# Nanobody design against a Kickxellaceae sulfur carrier

The starting design is a 122-residue nanobody (VHH) modelled against a sulfur carrier protein of molybdopterin biosynthesis from Kickxellaceae. All structures and binding effects on this page are computed predictions, not measurements.

Target: MVSVKVLYFASARDAAKNLEYETVTLSEDTGPRMTSVVDAITRRHPGLAAVLQTAAFSHNQVYCSGDDLEDIQVKDGDEIGIIPPVSGG

Starting design: QVQLQESGGGLVQPGGSLRLSCSASGSFPIILRMGWYRQALGKQRELVANISFFGRIRYIDSVKGRFTISRDNAKNMVYLQMNSLKPEDTAVYFCNALPLGGPSSDPDGHYWGQGTQVTVSS

Co-folded model of the target and the binder:
């Protein structure tokens, strides 16, 4: 089992039952990647799907794009940030 | 399970335009990539364009500047606007989809539509 800490910022927190963070456990059978994390959290919190369209992501404090998520493997203890753009106005 | 249905194919003169649509239905939270492939008579199926849930777009060189792919994530629709069509664009066009969280060993989308014919001739 691989467990990661998911941090929810701004509107992502709102869509995730106002949690600031959440521990997500993933099966090792699929060689879990960032897309595995995104799949797991959207199943727990369906409202995240809309937020994720414009969100940035971080993997251990390093920003990554949505298209890179399928190439990034996650390990036990990793920290994943869900970082939507802030409203300017 | 993802079910894909294409529409919008037809016969058009060179220089004309067509817009293909594909709808996805089924039980899934997010479709990571949707796209279009084409297969001309006697040729191998080839990628035309794809677009990710996050908005990253890829085209093959022969259609850049003439074709525009877009998607509506809320409706799970993908569209291909085809302008300045040429006889070499004649093919069956297939919708393709890869759901998020699918098997990690799959290099491409698992789900295919039945195809829609596009014919460009005088």
């Amino acid at each position: 089992m691989v467990s990661v800490k998911v941090l929810y910022f701004a509107s992502a927190r709102d869509a995730a039952k106002n949690l600031e963070y959440e521990t997500v456990t993933l099966s090792e059978d699929t060689g879990p990647r960032m897309t595995s994390v995104v799949d797991a959290i959207t199943r727990r919190h369906p409202g995240l799907a809309a937020v994720l369209q414009t969100a940035a992501f971080s993997h251990n404090q390093v920003y990554c794009s949505g298209d890179d998520l399928e190439d990034i493997q996650v390990k036990d203890g990793d920290e994943i940030g869900i970082i939507p753009p802030v409203s300017g106005g | 399970q993802v079910q894909l249905q294409e529409s919008g194919g037809g016969l058009v003169q060179p220089g004309g335009s067509l817009r293909l649509s594909c709808s996805a239905s089924g039980s899934f939270p997010i479709i990571l990539r949707m796209g279009w492939y084409r297969q001309a008579l006697g040729k191998q199926r080839e990628l035309v364009a794809n677009i990710s849930f996050f908005g990253r777009i890829r085209y093959i060189d022969s259609v850049k500047g003439r074709f525009t792919i877009s998607r509506d994530n809320a409706k799970n629709m993908v569209y291909l606007q085809m302008n300045s069509l040429k006889p070499e664009d004649t093919a069956v066009y297939f919708c393709n989809a890869l759901p998020l969280g699918g098997p990690s060993s799959d290099p491409d989308g698992h789900y295919w539509g039945q195809g829609t014919q596009v014919t460009v001739s005088s």

Residues are numbered sequentially along each chain, not by an antibody scheme.

The binder sits on a largely helical face of the target. In CDR1, binder P29 packs against target R43, binder I30 against target T42 and A49, and binder R33 forms a salt bridge with target E70. In CDR2, F53 rests on the target's L52 and Q53, and F54 on its F57, G66 and L69. Binder S52 hydrogen-bonds to target D67, while binder R56 forms salt bridges with target D67 and D68. Framework N73 hydrogen-bonds to target Q53, and L100 of CDR3 lies on target T35, V38 and D39.

Each round makes swaps in the parent sequence, meaning the best design so far, and compares the variant with it.

## 1. L100->N

Binder L100, in CDR3, packs against T35, V38 and D39 on a target helix. With L100->N, predicted affinity goes down.

The variant has no reliable docked position, so its contacts are unknown. Asparagine is close to leucine in size but polar, and probably makes a poor partner for V38 and the methyl group of T35. L100 stays.

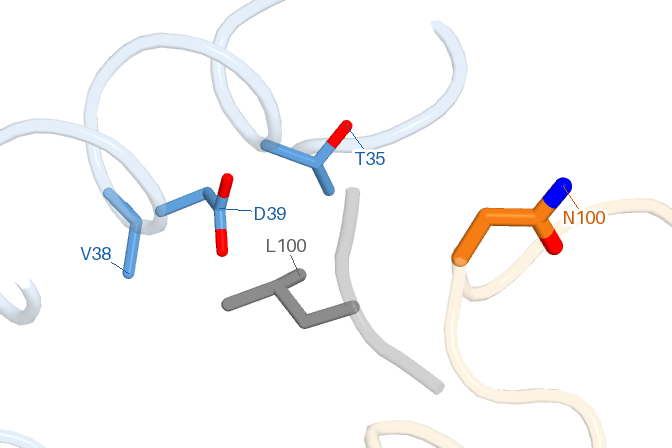
L100->N laid onto the parent's pose near target T35, V38 and D39, with the old side chain gray, the new one orange and target residues blue. Dashes in these pictures mark polar contacts in a single prediction; some don't hold up in repeat predictions, and the text doesn't count them.

## 2. G101->L

Next along CDR3, G101 only grazes target D39. Following G101->L, predicted binding is greatly reduced.

The model cannot place this variant with confidence. A bulky, branched side chain may simply not fit between the loop and the target helix. The parent sequence is unchanged.

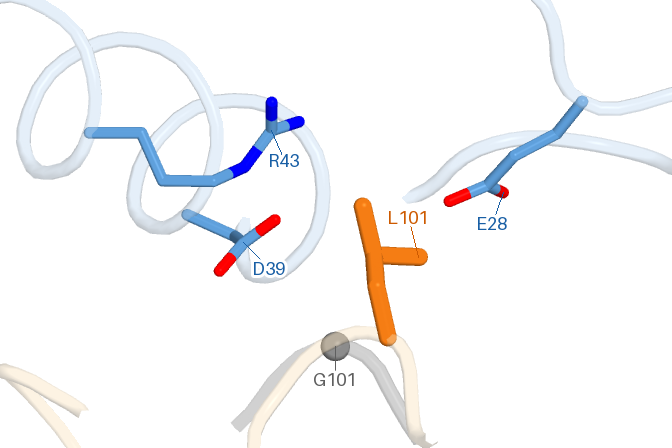
G101->L with target E28, D39 and R43.

## 3. F53->N

Binder F53, in CDR2, rests on target L52 and Q53. The F53->N variant is predicted to associate far less readily than the parent sequence.

No dependable pose emerges. A small amide replaces a broad nonpolar ring, which likely leaves target L52 without its cover. F53 is retained.

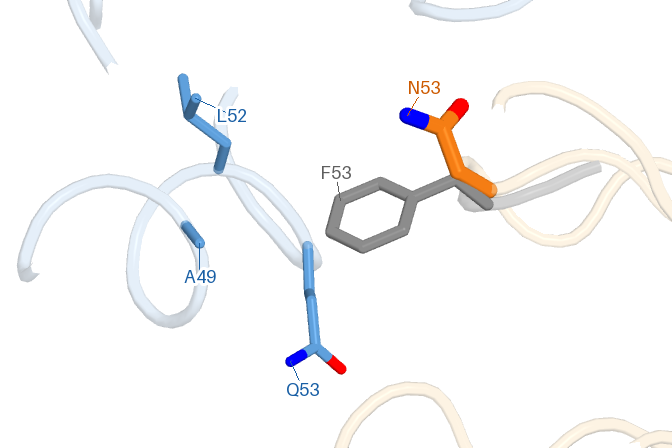
F53->N overlaid on the parent's pose beside target A49, L52 and Q53.

## 4. F53->I

The same ring, lying on target L52 and Q53, is now exchanged for an aliphatic side chain. F53->I is likely a major setback for predicted binding.

Again the placement is uncertain. Isoleucine is hydrophobic, so together with round 3 this suggests that the site needs the reach or flat shape of phenylalanine as well as its nonpolar character. F53 stays.

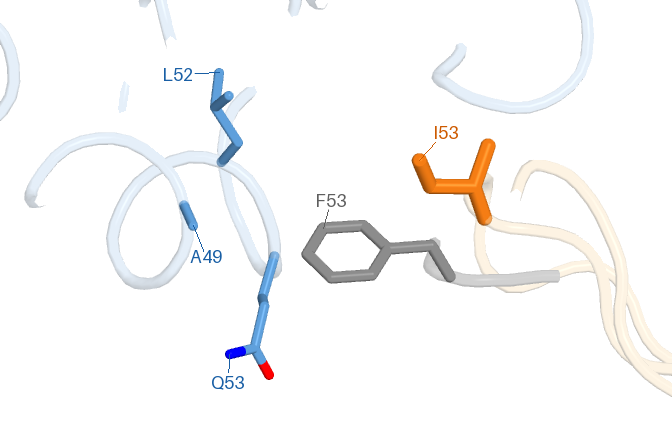
F53->I overlaid on the parent's pose beside target A49, L52 and Q53.

## 5. L32->F

Binder L32, in CDR1, makes only marginal contact with target E70. The L32->F variant is predicted to bind more strongly than the parent sequence.

F32 packs against E70. The larger ring probably closes a gap that leucine leaves open; although glutamate has a charged tip, its methylene groups offer a surface for packing. L32->F joins the parent sequence.

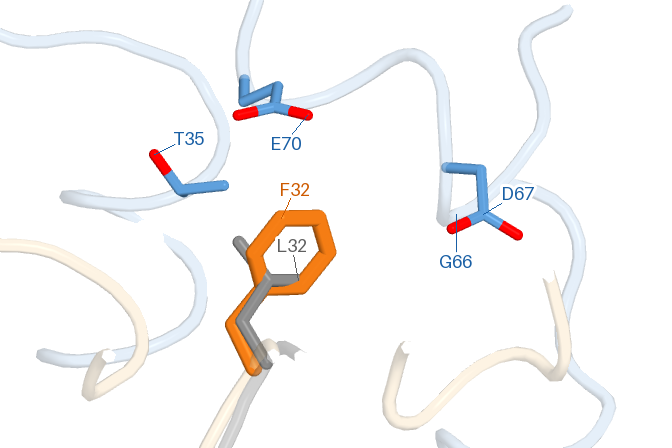
L32->F with target T35, G66, D67 and E70.

## 6. F54->Y

Binder F54, in CDR2, packs against target F57, G66 and L69. If F54->Y is introduced, binding is expected to weaken sharply.

The variant lacks a trustworthy pose. Tyrosine adds only a hydroxyl, so a plausible reading is that this nonpolar site has neither room nor a hydrogen-bond partner for it. F54 is kept.

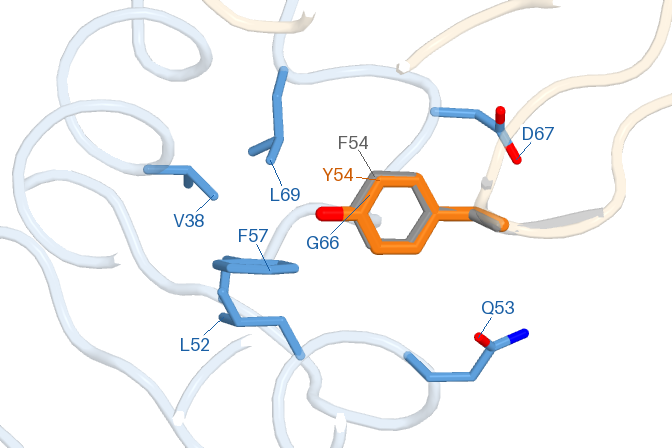
F54->Y with target V38, L52, Q53, F57, G66, D67 and L69.

## 7. F54->M

Here the ring that meets target F57, G66 and L69 gives way to a flexible, sulfur-containing chain. For F54->M, predicted affinity is far down.

The docking is unresolved. Methionine is nonpolar, but it probably cannot reproduce the rigid, flat surface that phenylalanine presents to F57 and the backbone at G66. The swap is dropped.

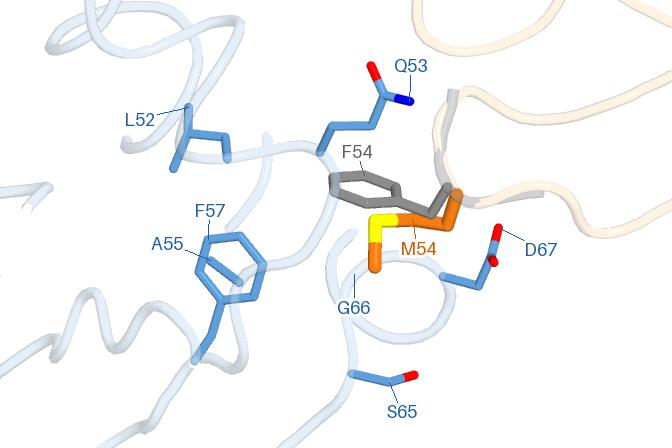
F54->M laid onto the parent's pose among target L52, Q53, A55, F57, S65, G66 and D67.

## 8. F54->L

A branched hydrophobic residue now replaces F54 against target F57, G66 and L69. After F54->L, modelled binding is much reduced.

There is no reliable pose to inspect. Leucine is shorter than phenylalanine and may underfill the site. With tyrosine and methionine also faring badly, the requirement appears to be a close match of shape. F54 remains.

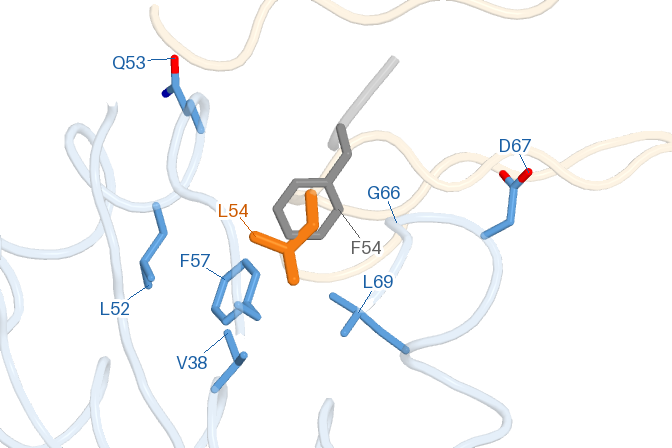
F54->L with target V38, L52, Q53, F57, G66, D67 and L69.

## 9. G55->R

Binder G55, in CDR2, lightly brushes target D67. The G55->R variant is predicted to associate much less readily than the parent sequence.

An acidic neighbour might seem to invite arginine, but the model finds no convincing arrangement. Glycine allows backbone angles that other residues resist, so the swap may distort the turn carrying F53 and F54, or just crowd it. G55 stays.

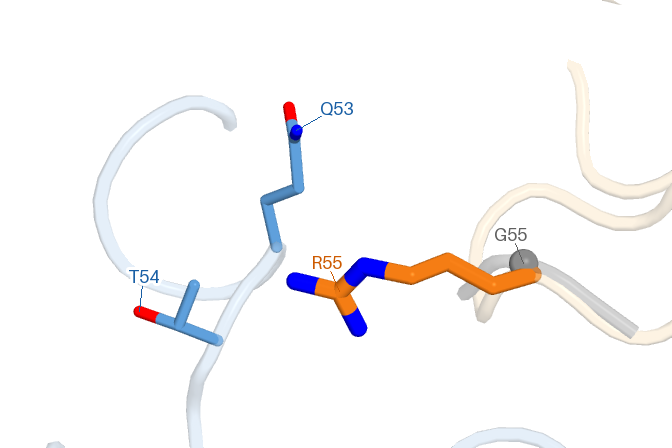
G55->R overlaid on the parent's pose near target Q53 and T54.

## 10. L100->I

Binder L100 still lies on target T35, V38 and D39. L100->I is likely an improvement in predicted binding.

I100 touches the same three residues, and binder I30 gains packing against target T42 relative to the parent. The contacts at position 100 do not explain the gain. Isoleucine keeps the nonpolar character that asparagine lacks, and its branch near the backbone may fit the helix better or steady the loop. L100->I is carried forward.

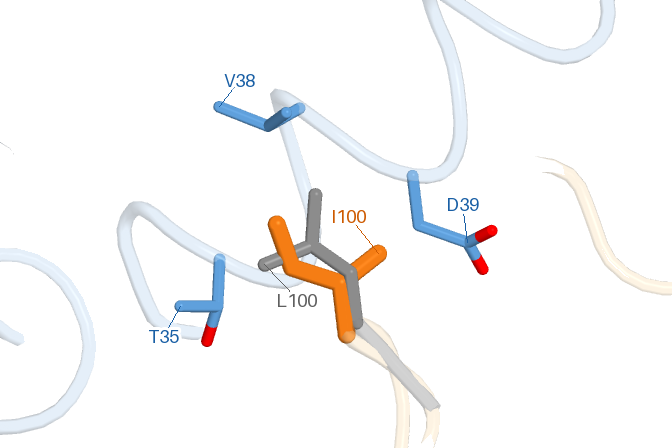
L100->I with target T35, V38 and D39.

## 11. F53->L + F54->R

In the parent sequence, F53 packs on target L52 and Q53, and F54 on target F57, G66, D67 and L69. The F53->L + F54->R variant is predicted to bind far less strongly.

It cannot be docked with confidence, and the two effects cannot be separated. Removing both rings and bringing a charge into a largely nonpolar site are both plausible costs, consistent with the single swaps at these positions. Neither swap is kept.

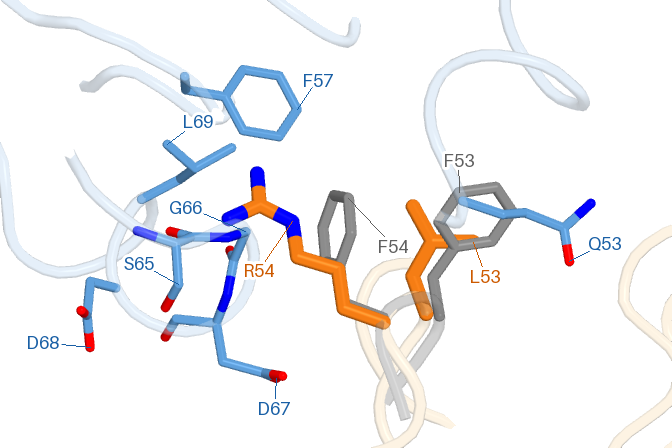
F53->L + F54->R laid onto the parent's pose near target Q53, F57, S65, G66, D67, D68 and L69.

## 12. F32->K

Binder F32 now packs against target D67 and E70, both acidic. If F32->K is introduced, binding is expected to become much weaker.

K32 only skims target T35 and E70, and the binder shifts. Binder P29 leaves target R43 and makes a backbone hydrogen bond to target Q53, while binder I30 trades target T42 and A49 for V38 and L52. Position 32 seems to need packing bulk more than a complementary charge, which also fits phenylalanine's advantage over leucine. F32 stays.

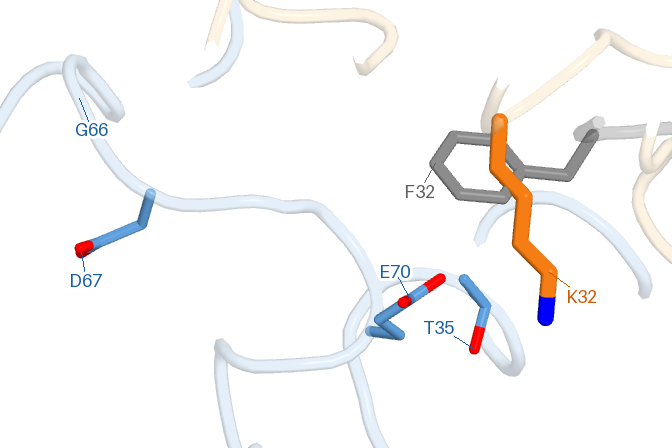
F32->K with target T35, G66, D67 and E70.

## 13. P29->S

Binder P29, in CDR1, packs against T42 and R43 on the target helix. With P29->S, predicted affinity goes up.

S29 gives up the R43 contact but keeps T42 and adds a hydrogen bond to target D39. Proline has no hydrogen-bond donor, so a small residue able to donate to the carboxylate is the likely advantage. P29->S enters the parent sequence.

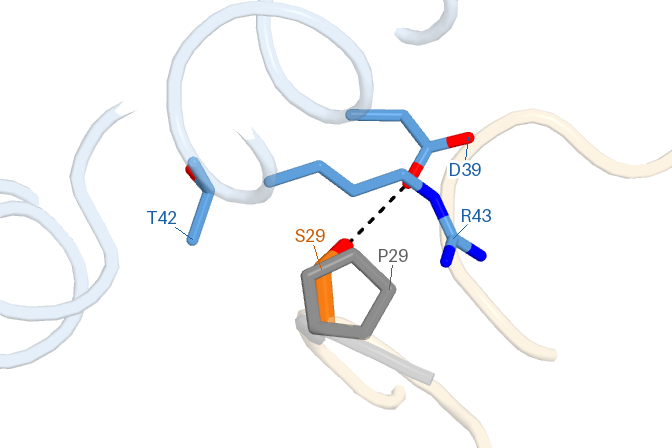
P29->S with target D39, T42 and R43.

## 14. S29->D

Binder S29 hydrogen-bonds to target D39 and packs against T42. Following S29->D, predicted binding is sharply reduced.

D29 still touches T42, but the hydrogen bond is gone and its negative charge sits close to that of D39. Binder I30 also loses target T42, and binder F53 loses target L52. Repulsion probably loosens the neighbouring contacts too. S29 is retained.

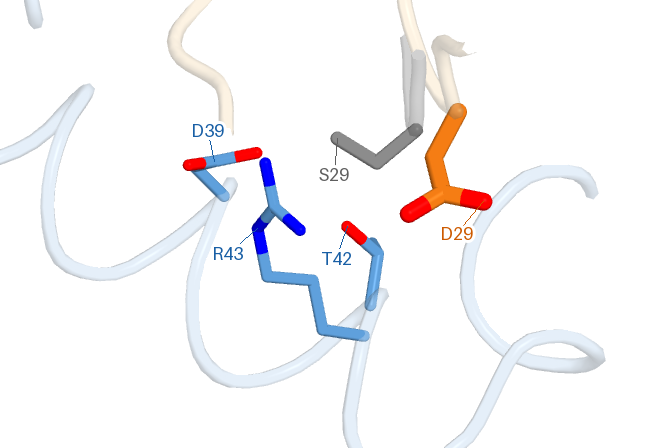
S29->D with target D39, T42 and R43.

## 15. S29->E

A longer acidic side chain takes the place of S29, the partner of target D39 and T42. The S29->E variant is predicted to associate less readily than the parent sequence.

E29 packs on T42 without bonding to D39, and binder I30 again loses its T42 contact. The penalty is smaller than with aspartate, perhaps because the extra methylene lets the charge move away from D39. S29 stays.

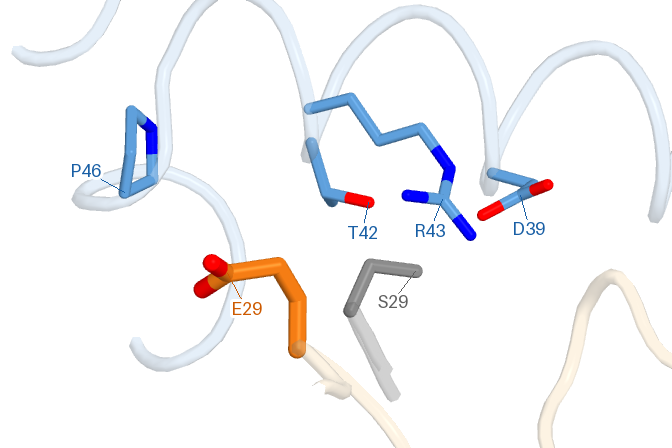
S29->E with target D39, T42, R43 and P46.

## 16. G101->A + G109->A

Both positions are in CDR3. G101 grazes target T35, S36 and D39, while G109 has no consistent contact with the target. G101->A + G109->A is likely an improvement in predicted binding.

A101 packs against D39, and A109 remains without a steady contact. Elsewhere, binder P107 meets target T30, and binder D108 forms a salt bridge with the target's R33. Target Q53 gains packing from binder F54 and loses it from binder N73. A methyl group may fit at 101 where leucine seems too large, and replacing two glycines may stiffen the loop. Neither swap is tested alone, so the credit belongs to the pair, and both are carried forward.

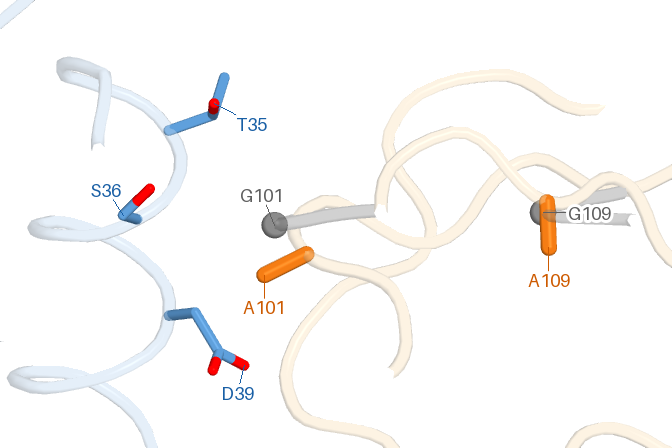
G101->A + G109->A with target T35, S36 and D39.

## The resulting design

The best design combines P29->S + L32->F + L100->I + G101->A + G109->A. It is predicted to bind far better than the starting design, and its interface is modelled with confidence.

Final sequence: QVQLQESGGGLVQPGGSLRLSCSASGSFSIIFRMGWYRQALGKQRELVANISFFGRIRYIDSVKGRFTISRDNAKNMVYLQMNSLKPEDTAVYFCNALPIAGPSSDPDAHYWGQGTQVTVSS

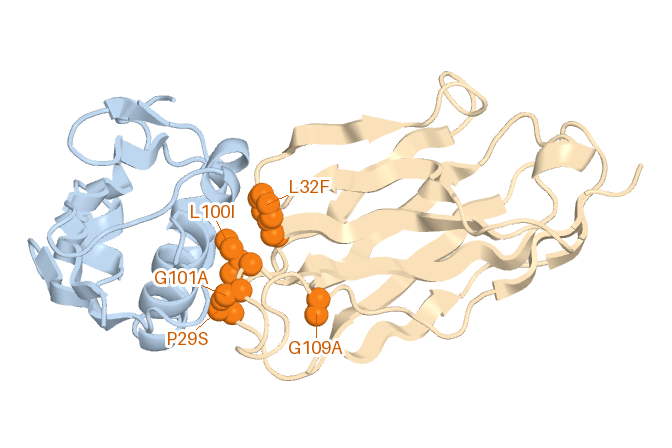
The whole final complex, with the target pale blue, the binder pale orange and side chains that differ from the start shown as orange spheres.

## What this target wants from a binder

The predictions favor phenylalanine at binder positions 53 and 54, covering the target surface formed by A49, L52, Q53, F57, G66, D67 and L69. Every replacement tried there, even a conservative one, brings a large predicted loss. Glycine is preferred to arginine at neighbouring position 55.

At the target's acidic D67, D68 and E70, they favor a ring at binder position 32 over leucine or lysine. Binder R33, S52 and R56 supply salt bridges and a hydrogen bond to this patch, though none of them is varied.

Along the target helix from T35 to T42, they favor a small hydrogen-bond donor at binder position 29, a nonpolar residue at 100, best of all isoleucine, and a small one at 101. Alanine there, paired with alanine at 109, comes with added CDR3 contacts to target T30 and R33.

The predictions argue against acidic side chains near target D39, asparagine at binder position 100, leucine-sized bulk at 101, and giving up a packed ring for a positive charge just because the target nearby is acidic.